The target is a cyclase family protein from the Terrabacteria group, possibly a single domain of it.

Target sequence: MRFTPITTHEVEKRSNTEVLFSIHTGTHIDSPYHFFSEGKTIEQLPLDIFIGPALLVDLREVAKPNHEITLGELREVGGLTEELVQGKRLVLWGDWASKHWNSKKLYESNPYLSQEAATWLRDAGVVAVGLDFAVDGAPPYPNHPILLGSEIPLIENLVNLEAIQAREFMLIALPLPIVGGDGSPARVVARIDD

Starting minibinder: SEEFVALLRELISLQEGADFEVEFDEDGEPEFFDEDGNLIEVDSGSYEEAYEILSQYFPSYEEAREFFKEAIEQSRKGRSVVVVRVS

The predicted pose of the binder on its target:
Amino acid sequence: MRFTPITTHEVEKRSNTEVLFSIHTGTHIDSPYHFFSEGKTIEQLPLDIFIGPALLVDLREVAKPNHEITLGELREVGGLTEELVQGKRLVLWGDWASKHWNSKKLYESNPYLSQEAATWLRDAGVVAVGLDFAVDGAPPYPNHPILLGSEIPLIENLVNLEAIQAREFMLIALPLPIVGGDGSPARVVARIDD
Amino acid sequence: SEEFVALLRELISLQEGADFEVEFDEDGEPEFFDEDGNLIEVDSGSYEEAYEILSQYFPSYEEAREFFKEAIEQSRKGRSVVVVRVS
Repeated sequence: MRFTPITTHEVEKRSNTEVLFSIHTGTHIDSPYHFFSEGKTIEQLPLDIFIGPALLVDLREVAKPNHEITLGELREVGGLTEELVQGKRLVLWGDWASKHWNSKKLYESNPYLSQEAATWLRDAGVVAVGLDFAVDGAPPYPNHPILLGSEIPLIENLVNLEAIQAREFMLIALPLPIVGGDGSPARVVARIDD
Repeated sequence: SEEFVALLRELISLQEGADFEVEFDEDGEPEFFDEDGNLIEVDSGSYEEAYEILSQYFPSYEEAREFFKEAIEQSRKGRSVVVVRVS
């Protein structure tokens, strides 16, 4: 990330700063346009897919370095059925990004989903997929088009998921609505009703 | 409504991926530029959509306002995901 002054207090007597960063680093949302030239851009996605009931899916026992999380693991370890996940936002918890935030391991040895697992999420009617790891391990990144091609956005590299401490919660994932963007940085809030 | 949208804009401006707070111009807005130096347009209508959706999940404007003020405070202290408990 880079900061470039446009104006300064010394010269123009006010501060105005240009910020240069990559959309797809850190905690971010991918839009369909990221992989599909005719896909929706970030500001075109209906926000109700990012705001509403969500499930925290604990995958920590299988989310190991370089491990492809199978459909069987996703369903059995995550406790998922088609009925449970239909119309839901899922947050897949591997305890990865918070441990590797300042490390090349964040992207070089992350756990990821099998294509069968990603296909199942799509076909089961999941409306958004959040993760604290990248959904793919290496090029050609096959899980991105599987999900984004059905307008299921990805919220990647979440952190602090251990603080949620609930199976069900309200997800509030707010993109920066960049006109024409292939994604955006995101601020993500979890509401827990006690 | 205008106050609540301003809260959502503030919360978004604290997004994960920045290593530190960004100074804003005298209007309080960050400016984003593409690789060619052009100003990146942000769709302001999205904040109104977010307000309308969120109003369905809170029993009153004041409860929503207090929730997002707490979320903003917690966002200044840490990374994404910000957890706010409602009793």

All structures and binding outcomes here come from computational prediction, and none has been measured.

Following Q15I, the target is predicted to be bound worse than by the starting design, which remains the incumbent. The binder's loop residue Gln15 rests against target Pro185 and Ala186, whereas isoleucine keeps only Pro185. Binder Arg79 also leaves target Val159. A branched side chain may fit this spot less well than flexible glutamine.

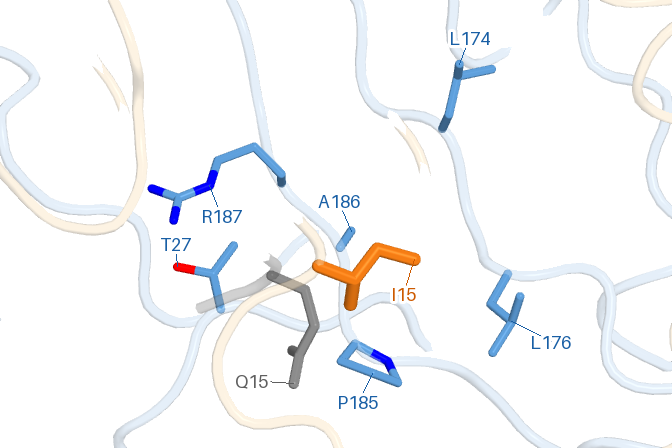
Q15I near target Pro185, Ala186 and Arg187, with the old side chain gray, the new one orange and target residues blue. In every panel, a dashed line is a polar contact in that particular model; a bond that most other predictions lack is treated as absent in the text.

Set against the incumbent, F20I comes out better in predicted binding and is carried forward. The binder's loop residue Phe20 only grazes target Met1, while isoleucine settles against target Leu176 and Pro185. Covering this nonpolar patch plausibly explains the gain, although binder Ile12 loses its contacts with target Leu174 and Leu176.

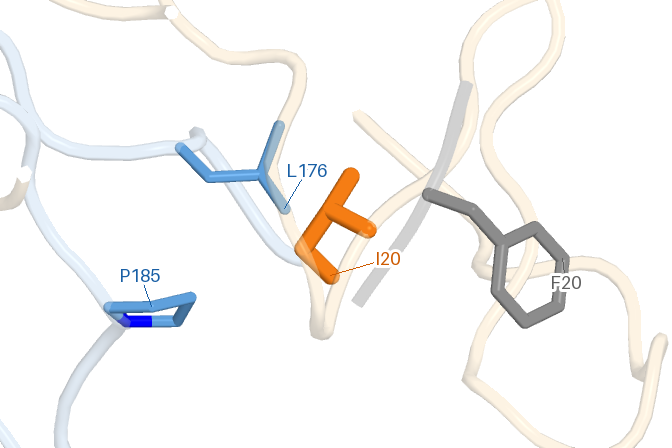
F20I beside target Leu176 and Pro185, with the old binder laid onto the new pose.

V83F greatly weakens predicted binding. In the binder's third strand, Val83 sits against target Ala163 and Ile164. Phenylalanine keeps Ala163 but trades Ile164 for target Ala190 and Ile192, and binder Ser80 loses its backbone hydrogen bond to target Val159. The ring may be too bulky to fit without disturbing the preceding loop.

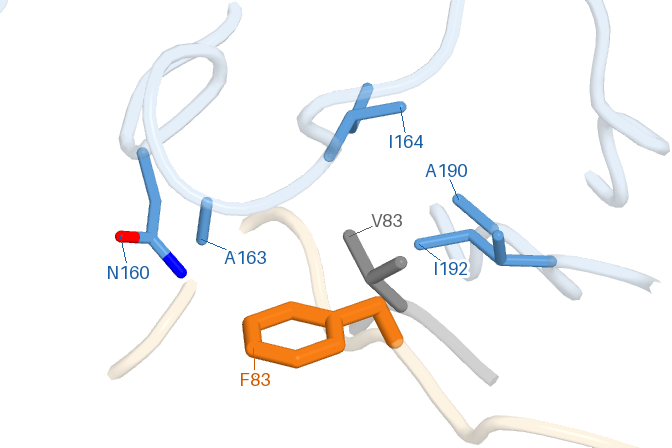
V83F among target Ala163, Ile164, Ala190 and Ile192.

With S80F, the target is expected to be bound less well than by the incumbent. The binder's loop residue Ser80 hydrogen-bonds to target Thr27, pairs backbones with Val159 and touches Val188. Phenylalanine merely leans on Val159, suggesting that extra nonpolar surface does not repay the lost hydrogen bonds.

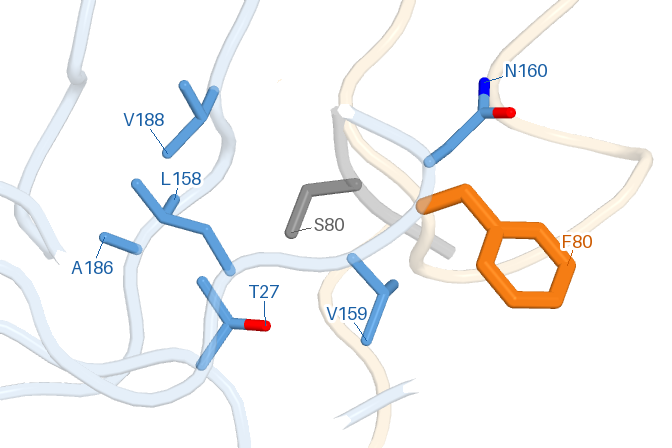
S80F with target Thr27, Val159 and Val188.

Compared with the incumbent, R85L is predicted to bind worse. From the binder's third strand, Arg85 hydrogen-bonds to target Gln165 and the backbones of Ala163 and Ile164, and forms a salt bridge with Asp194. Leucine preserves the packing against target Ile192 and Asp194 but none of these polar links, which probably accounts for the drop.

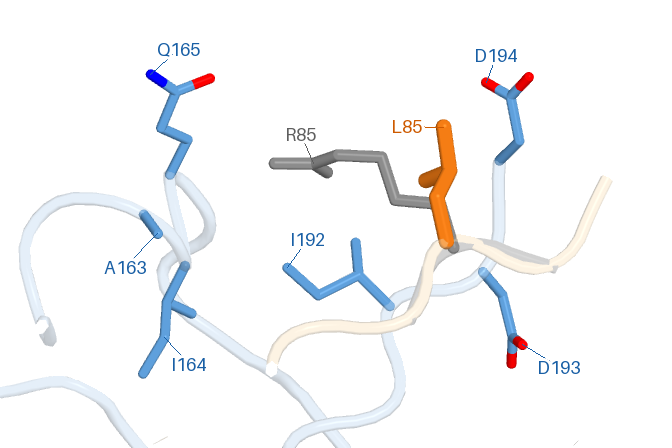
R85L near target Ala163, Ile164, Gln165, Ile192 and Asp194.

L14S weakens modelled binding. Leu14, in the binder's first helix, only brushes target Arg187 and Val189. The serine variant makes a backbone hydrogen bond to Arg187, while binder Gln15 loses its bond to the backbone of target Leu174. These contacts give no clear explanation, though serine's lower helix propensity may contribute.

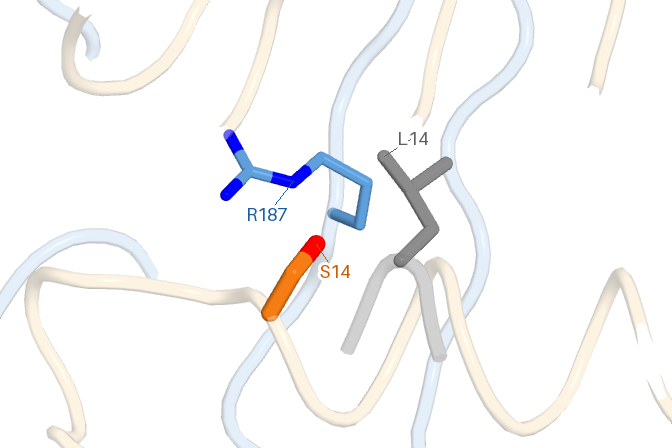
L14S beside target Arg187, with the old binder superimposed on the new pose.

Following Y57F, the target is predicted to be bound better, and F20I+Y57F becomes the incumbent. In the binder's second helix, either ring lies against target Ile51, Gly52 and Met170, with a backbone hydrogen bond to Arg191. Contact with target Pro53 goes, while binder Ile12 regains target Leu174 and Leu176. The largely nonpolar site may prefer a ring with no hydroxyl to desolvate.

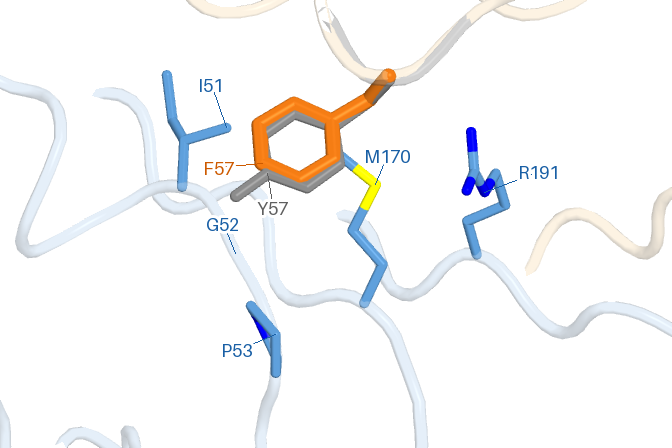
Y57F against target Ile51, Gly52, Pro53, Met170 and Arg191.

Against this incumbent, V84I comes out worse in predicted binding. Both residues pair the binder's third strand with the backbone of target Ala190 and Ile192. Elsewhere, binder Arg79 leaves target Trp101 and Val159, and binder Arg85 loses its salt bridge to target Asp194. The added bulk may shift the neighboring contacts.

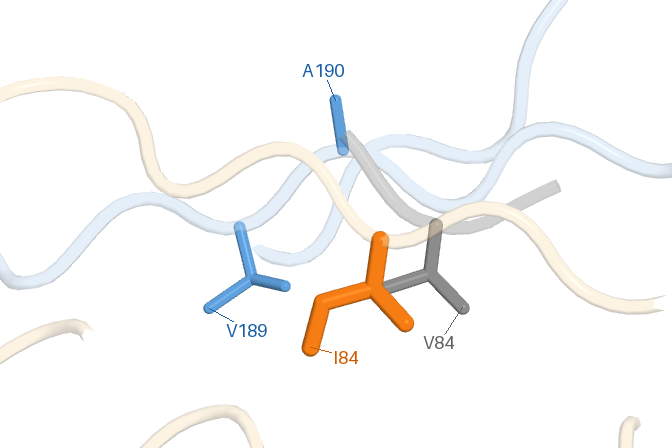
V84I alongside target Val189 and Ala190.

R79F sharply weakens predicted binding. The binder's loop residue Arg79 lies against target Trp101 and Val159, but the phenylalanine variant cannot be placed reliably on the target. Arginine's long, charged side chain may suit the tryptophan ring, though there are no new contacts to test that idea against.

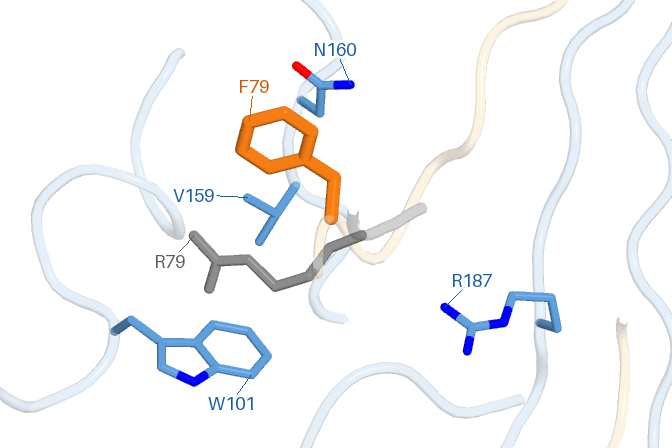
R79F with target Trp101, Val159, Asn160 and Arg187.

After G78T, the target is expected to be held less well than by the incumbent. This binder loop position barely reaches target Arg187 with either residue, so the contacts leave the result unexplained. Glycine may allow a backbone turn that threonine resists.

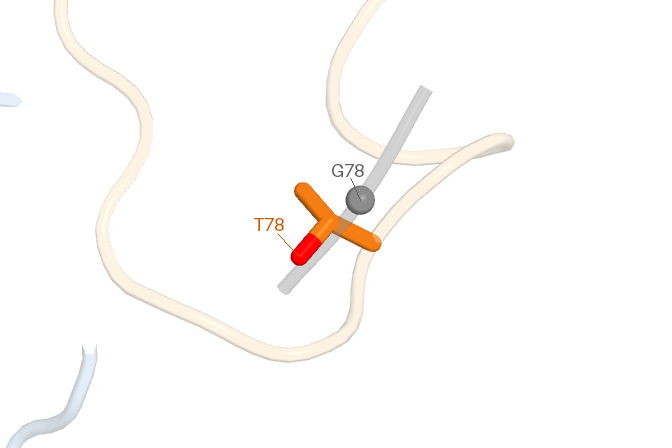
G78T, with no target residue close enough to be drawn.

Relative to the incumbent, S80G is computed to bind worse. Binder Ser80 here pairs backbones with target Val159 and hydrogen-bonds to Arg187 and the Val188 backbone. Glycine makes only a backbone bond to Arg187. Together with S80F, this suggests that the position needs serine's small size and its hydrogen bonds alike.

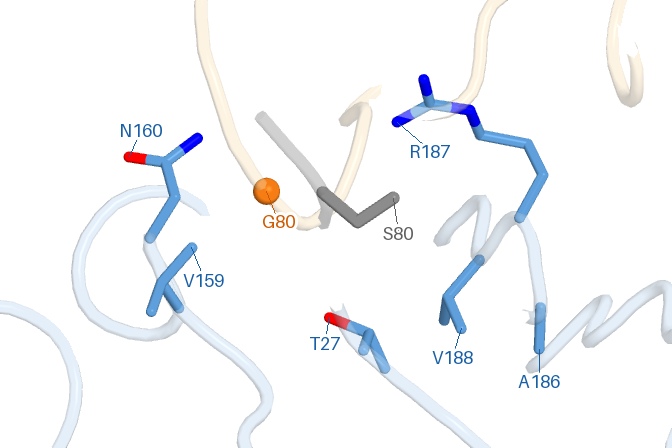
S80G among target Val159, Arg187 and Val188.

I53V greatly weakens modelled binding. Ile53, in the binder's second helix, touches target Leu47, Asp48 and Ile51. The shorter valine no longer reaches Leu47, and binder Arg79 loses target Trp101 and Val159. Isoleucine's extra carbon appears important for filling this hydrophobic site.

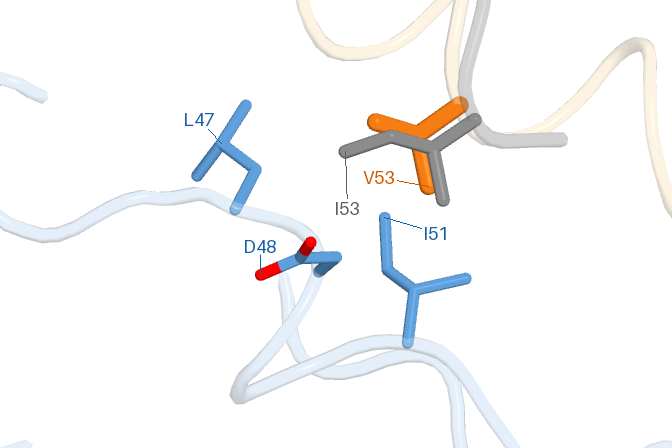
I53V facing target Leu47, Asp48 and Ile51.

Following A18S, the target is predicted to be bound far worse than by the incumbent. Neither residue at this binder loop position makes a lasting target contact, so the effect is probably indirect. Binder Gln15 gains contacts with target Pro175 and Leu176, but binder Leu11 loses target Arg187 and binder Ile12 loses target Leu174 and Leu176, hinting at a displaced first helix.

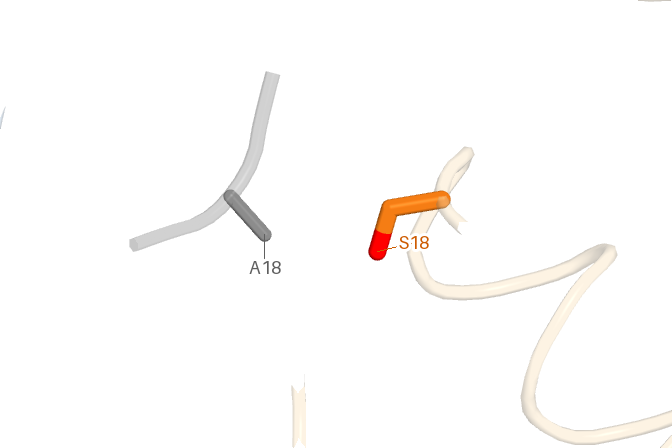
A18S, with the old binder laid onto the new pose and no target residue near enough to draw.

Set against the incumbent, S46Q comes out far worse in predicted binding. Ser46, in the binder's second helix, touches target Pro177. Glutamine keeps that contact, reaches target Leu47 and hydrogen-bonds to the Glu43 backbone. These gains do not explain the result, though fitting a longer polar side chain here may carry a cost.

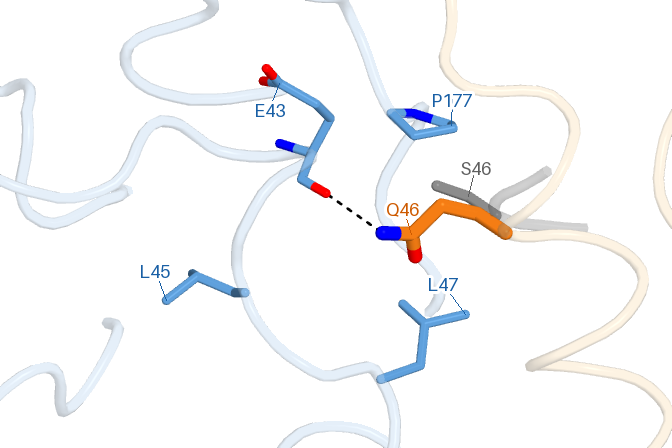
S46Q near target Glu43, Leu47 and Pro177.

F32Y strongly weakens predicted binding. Either ring, on the binder's second strand, rests on target Leu176, but binder Gln15 loses its packing with target Pro185 and Ala186, and binder Arg79 leaves target Trp101. A hydroxyl may be poorly tolerated in these nonpolar surroundings.

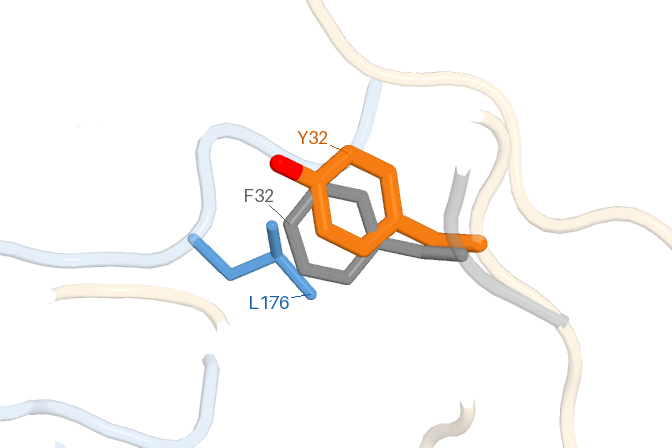
F32Y beside target Leu176.

With V83D, the target is expected to be bound far worse than by the incumbent. Binder Val83 nestles against target Ala163 and Ile164, whereas the aspartate variant yields no dependable bound arrangement. Burying a charge there is probably costly. Taken with V83F, this points to a site that wants a compact, nonpolar side chain.

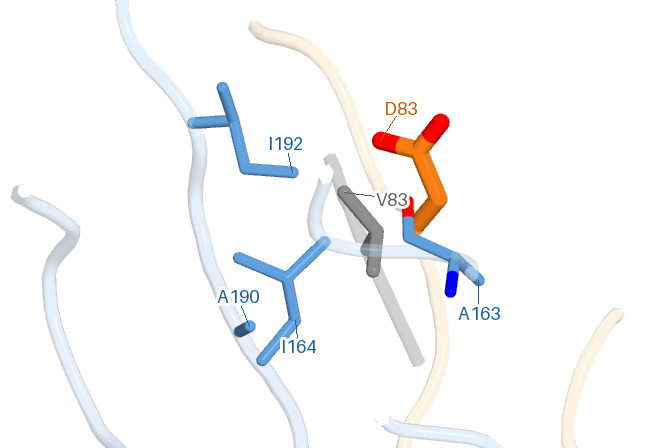
V83D with target Ala163, Ile164, Ala190 and Ile192.

The best design overall is F20I+Y57F, which has a confidently modelled interface and is predicted to bind better than the starting minibinder.

Final sequence: SEEFVALLRELISLQEGADIEVEFDEDGEPEFFDEDGNLIEVDSGSYEEAYEILSQFFPSYEEAREFFKEAIEQSRKGRSVVVVRVS

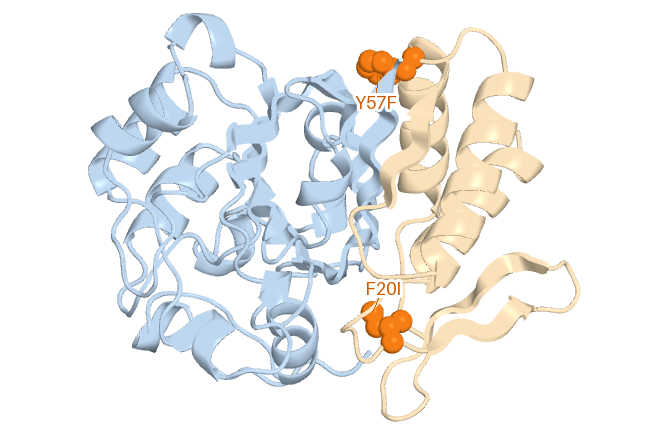
The whole final complex, with the target pale blue, the binder pale orange and the side chains from F20I+Y57F as orange spheres.

The predictions favor a binder that combines hydrophobic packing with backbone pairing. Binder Ile12, Ile20 and Phe32 cover target Leu176, and an aliphatic side chain at position 20 also reaches target Pro185. Binder Ile53, Leu54 and Phe57 gather around target Ile51, with isoleucine's full length preferred at 53 and a plain phenyl ring at 57. Binder Phe67 and Phe68 extend this surface over target Ile172, though neither is tested here.

Binder Val82, Val84 and Val86 pair backbones with the target from Val188 to Asp194, and valine is preferred at both 83 and 84. Polar side chains are favored around this strand: binder Arg79 against target Trp101, binder Ser80 for its hydrogen bonds, and binder Arg85 for target Gln165 and Asp194. Glutamine likewise suits binder position 15, beside target Pro185 and Ala186.

On the binder, the predictions argue against ring hydroxyls at 32 and 57, bulk or negative charge at 83, and hydrophobic replacements for those polar residues. They also favor keeping Leu14, Ala18, Ser46 and Gly78: a residue with little target contact can still matter, and a mutation that adds contacts can still weaken predicted binding.